The binder covered a largely helical surface of UDP-N-acetyl-D-mannosaminuronic acid transferase from Pectobacterium atrosepticum, where leucines, valines and aromatic rings lay among arginines and a lysine. The first helix of this 71-residue minibinder rested against target helices, while its strands and loops reached across a pair of tryptophans and a basic loop.

Target sequence: MTALKTTETIPLYTIRGLPIHGFRNMGTFVDYLFAGERVETGTLVAINAEKVLTAEKEVALRTLLDRAEYKYADGISIVRSIRRKYPQADVTRIAGADLWEALMERAGKQETPVFLVGGKPDVLAQTEAKLRAQWDVNIVGSQDGYFTPEQRDALFERIRASGAQIVTVAMGSPRQEILMRDCRHHYPDALYMGIGGTYDVFTGHVKRAPLVWQNLGLEWLYRLLSQPSRIFRQLRLLKYVAYHYSGRL

Starting binder sequence: MKPSIDEVLDFIYDVFYDAFDPTEGDEYAAFFLTDDDGNIYFVPLRITPDGIESYILYKHKDKWYFRYRRR

Here is the predicted structure of the unmutated complex.
């Protein structure tokens, strides 16, 4: 009956002023979230270099990240940066897709009600089927990612009425963080997790550009130049690398 | 302690791969690096769900070199 979370303190490590929880491993993190009679409430947000730098440019994202209760190191680069800044840190990479799967497996065993938001309709349907087949997950509702702004309040009420204790949102950053913020205002009594493209990965729906790299350097150049918004993001990522080696994280 | 070019590349690969979204298809990028000797390296790369492939092109003593790298 009694929760045991007060016996363990999870260290916080700061990267560019953003505090990140340093969990020793996946199992400890999942056990921490499920230690009480029900799963913890709050917001889980995966932190990578892109989010760190984007949060410096976008006040709305920074505010959302500051309010999230559980920011975890989603990637080896963040773990390496933490260890460089804090040499004694006992922190591991927690990949968001792996964390989501671990949460779903544990939720299935404990019959924790789950609501799934995001993804394409067919991907979401396949995700539901796989979760039920694999871990008998109690899915109390779902909503693909193609709802209109006018439908948002009705969706939030559906989530509240369902009694979901875990709500996962696969809509990409910052859209998923914004949705979780707004849904939490309506229904605070759940664990919210933004998971990006995790449903697509879980069901095997990943995109590939077959044979392109093998054949031509010109194809590489065309692909690079065809997505100029990615170039700005890539420059931002290189800025993170510079901060890492210059000790400005 | 000055990291080697390969150590810097490994970290850059980690940063890029951590930010990679496979649902949007393969990602293509390129960047330049310099070392303490003044060598300039041009590093075109491709990011896929299976990892990162890159070439490292540089000039040393009037000869061009390149390496393929996959992680």

All structures and outcomes here came from computation, and none was measured in an experiment. Each round mutated the parent sequence, meaning the best design up to that point, and mutations were carried forward only where stated.

Round 1. With F31W and E53W engineered into the binder, the prediction was that the target would probably find it a looser partner. The larger ring at 31 still met target L238, while W53 left target W213 for L211. Binder R46 also lost W213, and P49 lost target V206 and R208. New hydrogen bonds to target N215 and L216 apparently did not compensate.

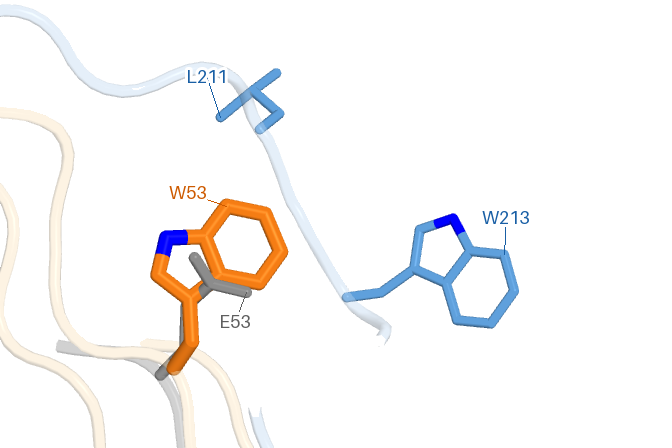
E53W near target L211 and W213, with the old side chain gray, the new one orange and target residues blue. In every panel, a dashed line is a polar contact in that particular model; a bond that most other predictions lack is treated as absent in the text.

Round 2. Note on Y28W and F42L: predicted binding stayed about level, and the parent sequence stood. W28 reproduced the tyrosine's contacts with target W220 and R223 and its backbone hydrogen bond to target Q234, suggesting room for a larger aromatic. L42 settled against W220, which the phenylalanine had only grazed, but binder A29 lost its hydrogen bond to that tryptophan.

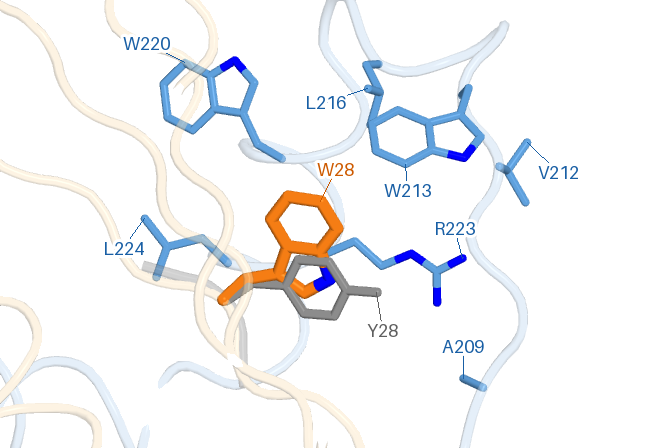
Y28W among target W213, W220, R223 and L224.

Round 3. E24S with A29L was, relative to the parent sequence, computed to be detrimental to binding. S24 gained a backbone hydrogen bond to target R230. L29 stayed against target Q234 but lost the alanine's backbone bond to target W220, and binder E27 lost its bond to Q234. The bulkier leucine may have shifted the first strand.

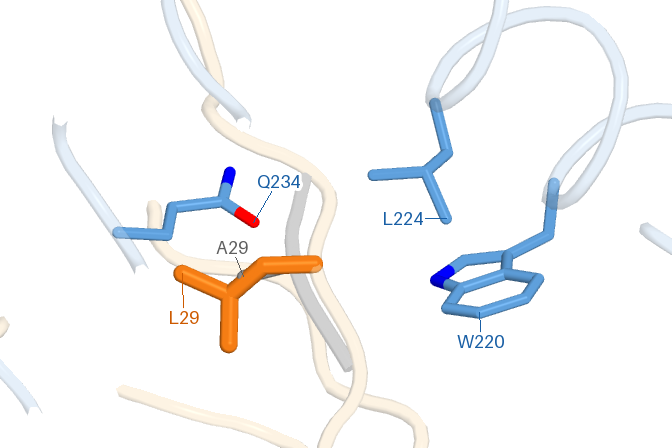
A29L beside target W220, L224 and Q234.

Round 4. Given F11Y, I12L, D14T and R46L, the binder was predicted to be a far looser partner. It could not be placed reliably, so the new contacts were unknown. In the parent helix, F11 and I12 had covered target V241 and D14 had paired with target R80, while R46 on the second strand had met target W213. Threonine could not preserve that salt bridge, one of several possible causes.

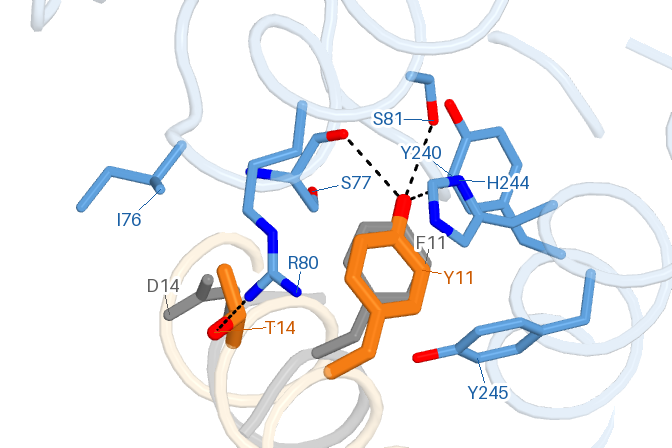
F11Y and D14T with target I76, S77, R80 and Y240.

Round 5. Note on P3Y, I12W, F16L and R46L: modelled binding probably went down. Y3 added a hydrogen bond to target R84 and W12 reached target L238, but L16 gave up the phenylalanine's hold on target L237 and L238. L46 moved from target A209 and W213 to E219 and R223, with no side-chain donor to replace the arginine's hydrogen bond.

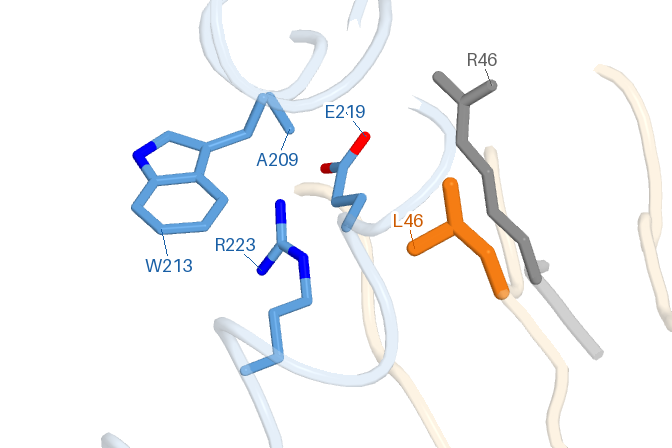
R46L with target A209, W213, E219 and R223.

Round 6. F31Y with R46F was judged probably detrimental to predicted binding. Y31 kept the contact with target L238. F46 merely brushed target W220, whereas arginine had bonded to the target backbone at A209 and lain against W213. A ring seemed a poor substitute for a long side chain with a polar tip.

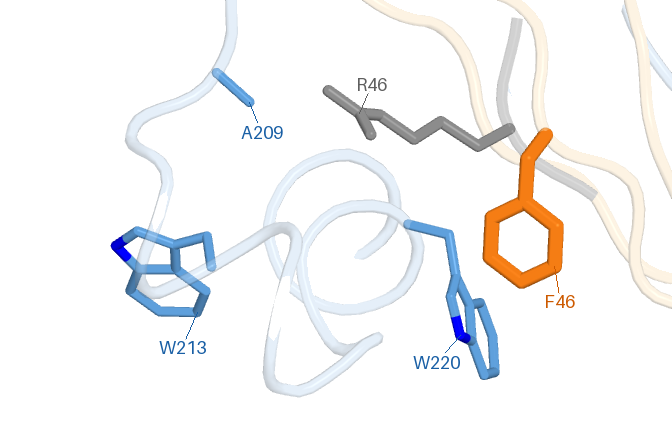
R46F with target A209, W213 and W220.

Round 7. With T23S and F42Q built in, the target was expected to find the binder a much looser partner. No dependable complex emerged. Binder T23 had touched target D200 and made a backbone bond to K207, while F42 had hardly reached the target. These contacts did not explain so large a drop, though a polar residue at 42 might have unsettled the binder's fold.

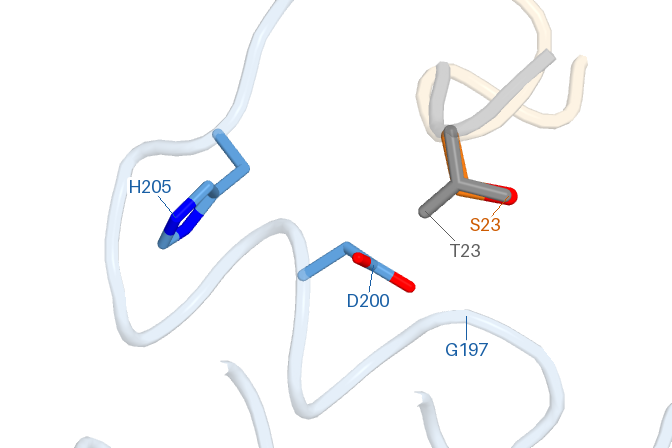
T23S near target G197, D200 and H205.

Round 8. Note on F11Y and D14F: computed binding went down. The binder's placement became uncertain. Its F11 had been surrounded by target S77, R80, Y240, V241, H244 and Y245, perhaps leaving little room for a hydroxyl, and phenylalanine at 14 removed the charge facing R80. As in round 4, the two positions changed together and their effects could not be separated.

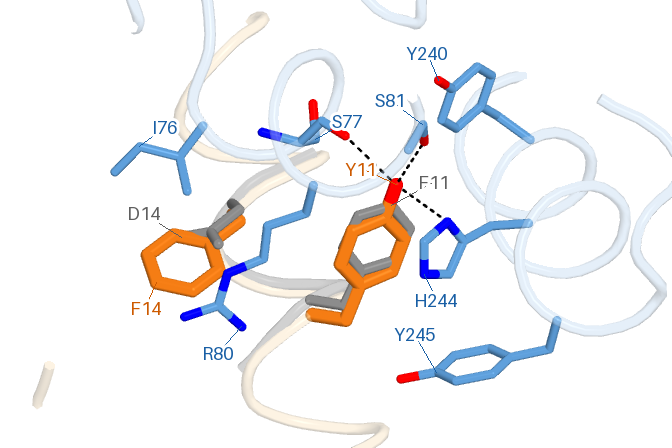
F11Y and D14F with target S77, R80, Y240, H244 and Y245.

Round 9. G25D with Y55R was computed to be beneficial for binding, and both entered the parent sequence. D25 formed a salt bridge with target K207, which glycine had scarcely approached. R55 lay against target W213 as the tyrosine had, plausibly through the attraction of a cation to an aromatic face. Binder T48 also picked up target A209. Either mutation could have supplied the gain.

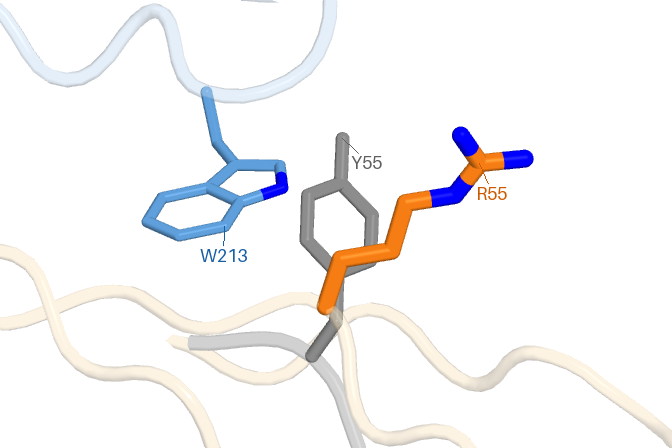
Y55R beside target W213.

Round 10. Carrying D26T and L45A, the binder was modelled as a looser partner. In the new parent sequence, D26 had made a salt bridge with target R223 and a backbone bond to Q227; threonine kept neither. The neighbouring bridge from binder D25 to target K207 also disappeared. A45 gained a backbone bond to target W220, seemingly too little to offset the lost charge pairs.

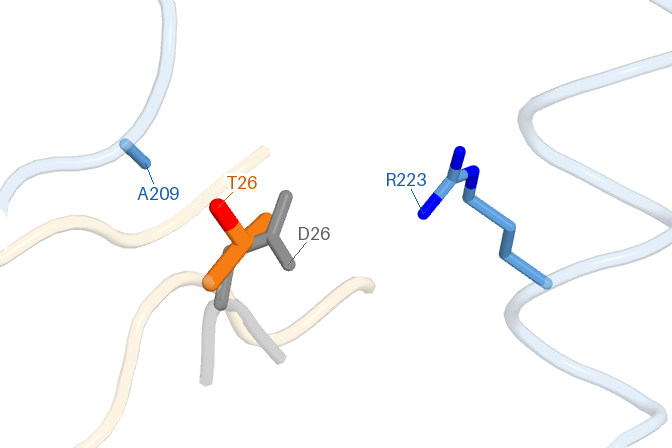
D26T near target A209 and R223.

Round 11. Note on P49R and R55Y: predicted binding fell. R49 reached target V206, where proline had been almost detached, and the restored Y55 met target W213 and L216. However, binder F42, P44 and T48 lost target W220, W213 and A209, respectively. A positive charge near target K207 and R208 may have been unfavorable, or R55 may have been missed.

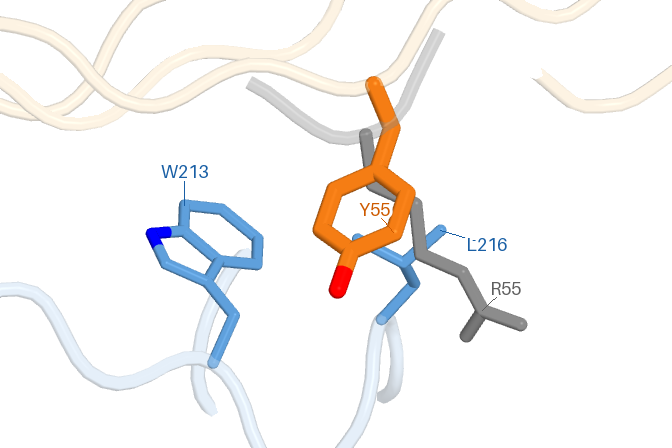
R55Y beside target W213 and L216.

Round 12. V8I with T23S was predicted to be slightly beneficial for binding, and this became the parent sequence. I8 touched target Y245 just as valine had. S23 kept target D200 but lost the threonine's contact with G197. The small gain may have arisen elsewhere, as binder A30 and L45 engaged target W220 and P49 regained target V206.

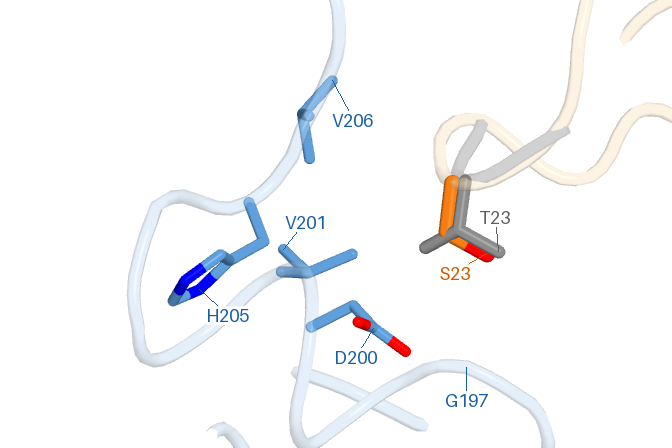
T23S with target G197, D200, V201 and V206.

Round 13. With I8V, S23T, E24S and P49L engineered in, the target was expected to find the binder a tighter partner. All four were carried forward, undoing round 12. Binder V8 and T23 retained target Y245 and D200, and S24 only skimmed target K207. L49 covered target R208 as well as V206, plausibly because leucine suits both a valine and the nonpolar stem of an arginine. Binder D26 also regained its salt bridge with target R223, and Y28 reached target W213, so no single mutation could be credited.

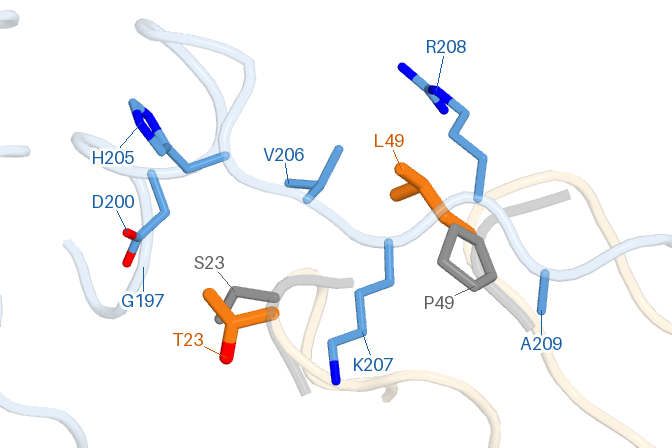
P49L and S23T with target G197, D200, V206 and R208.

Round 14. Note on D10K and R46I: modelled binding dropped. Position 10 stayed at the fringe of target R80, though now with a like charge. I46 kept target W213 but lost the arginine's hydrogen bond to the target backbone at P210, and binder D26 parted from target R223. This fitted the earlier hints that nonpolar contact alone was insufficient at 46.

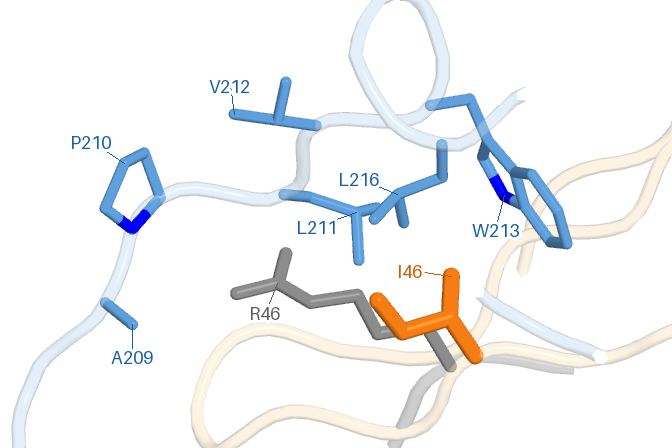
R46I with target A209, P210 and W213.

Round 15. F16N with F20W was, against the parent sequence, computed to be highly detrimental to binding. N16 made a hydrogen bond to target Q234 but abandoned target L237 and L238. W20, like the phenylalanine before it, only grazed target R233. Uncovering the two leucines seemed the likelier cause, echoing F16L in round 5.

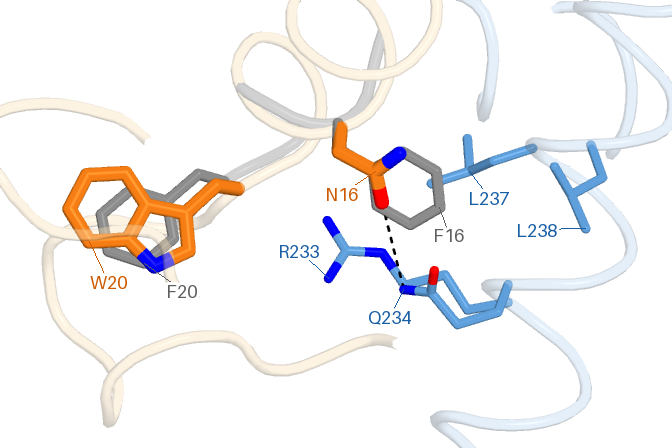
F16N and F20W with target R233, Q234, L237 and L238.

Round 16. Given V8S and D18N, the binder was predicted to make a far looser partner. There was no trustworthy bound structure to inspect. Binder D18 had bonded to the backbone of target I76 and S77 and to the S77 side chain. A carboxylate suits the exposed amides at the start of a helix, and neutral asparagine may have served less well. Serine also removed the nonpolar group facing target Y245.

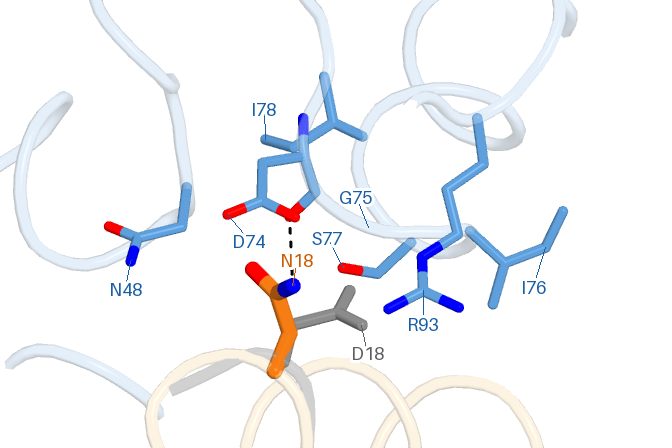
D18N with target N48, G75, I76 and S77.

Round 17. Note on Y28F and E53D: computed binding went down sharply. The binder found no reliable position. Its Y28 had lain among target W213, W220 and R223, and its E53 against W213. The tyrosine's bond to target Q234 had used the backbone, so the old contacts did not explain why losing a hydroxyl and shortening an acid cost so much.

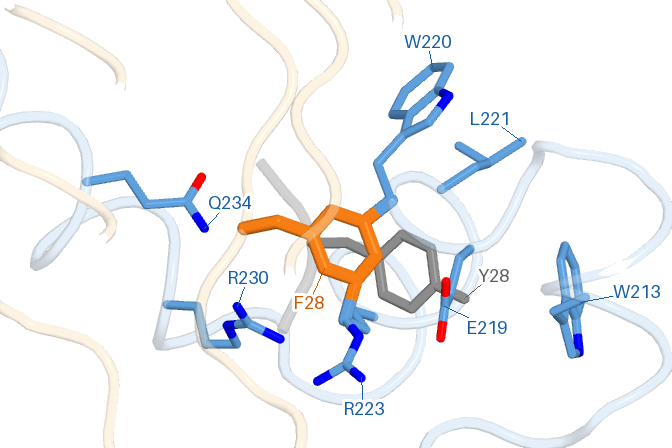
Y28F among target W213, W220, R223 and Q234.

Round 18. V15Y with E53F was predicted to be strongly detrimental to binding. The bound arrangement was unresolved. Binder V15 had fitted between target S77, L237, Y240 and V241, a space that was probably too tight for tyrosine. F53 also replaced a charged neighbour of target W213 with a ring, as in round 1.

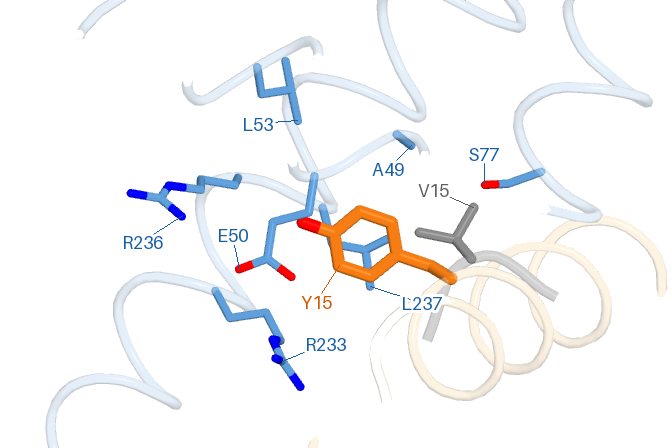
V15Y with target A49, S77, R233 and L237.

Round 19. With D26P and F42P introduced, the target was expected to find the binder a far looser partner. No credible complex was obtained. The mutations removed the acid paired with target R223 and the ring resting on target W220. Proline lacks a backbone amide hydrogen, so at 42 it may also have disrupted the binder's sheet.

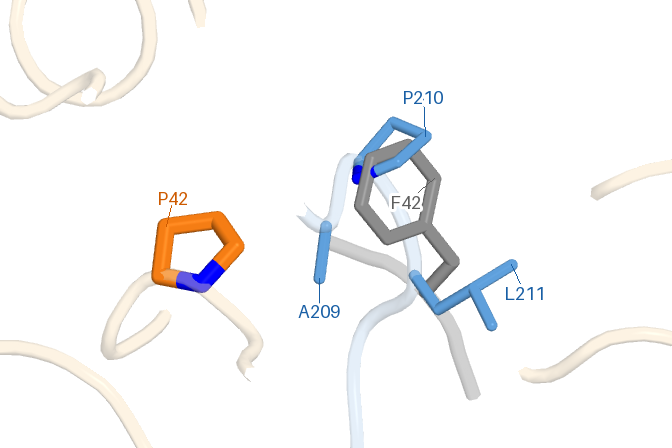
F42P, with the old binder laid onto the new pose and target A209, P210 and L211 drawn.

The best design overall came from round 13 and differed from the start by E24S, G25D, P49L and Y55R. Its predicted binding was far better than the starting binder's, and its interface was modelled with moderate confidence.

Final binder sequence: MKPSIDEVLDFIYDVFYDAFDPTSDDEYAAFFLTDDDGNIYFVPLRITLDGIESRILYKHKDKWYFRYRRR

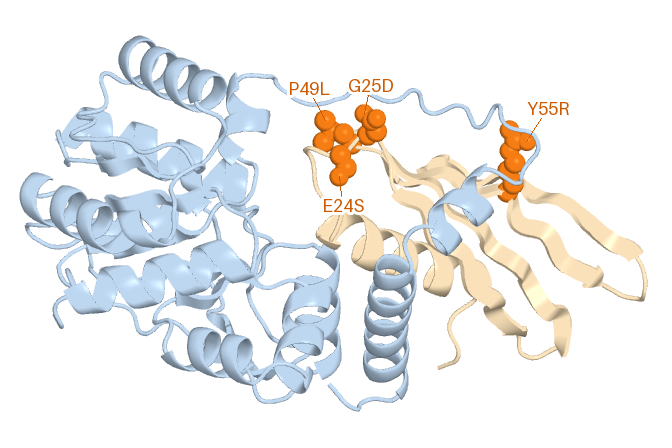
The final complex, with the target pale blue, the binder pale orange and the side chains that differ from the start as orange spheres.

The predictions favored a binder helix with a closely fitted nonpolar face: F11 among target Y240, H244 and Y245, valine or isoleucine at 8, a compact V15, and F16 over target L237 and L238. Two acids accompanied it, D14 against target R80 and D18 at the start of the target helix bearing I76 and S77. In the following loop and strand, the favored design paired D25, D26 and E27 with target K207, R223 and R233. On the sheet, it placed tyrosine at 28 against target W220, with tryptophan apparently tolerated, and the long charged side chains of R46, E53 and R55 around target W213. In the nearby turn, L49 covered target V206 and R208.

Because mutations always came in groups, these preferences remained inferences. The predictions disfavored designs that put a nonpolar residue at 46, shrank 16, enlarged 15 or 29, removed the acids at 14, 18 or 26, replaced E53, or put glutamine or proline at 42. They favored keeping the helix's interface residues while adding an acid and a nonpolar side chain facing the target's V206 to R208 loop, along with an arginine against target W213.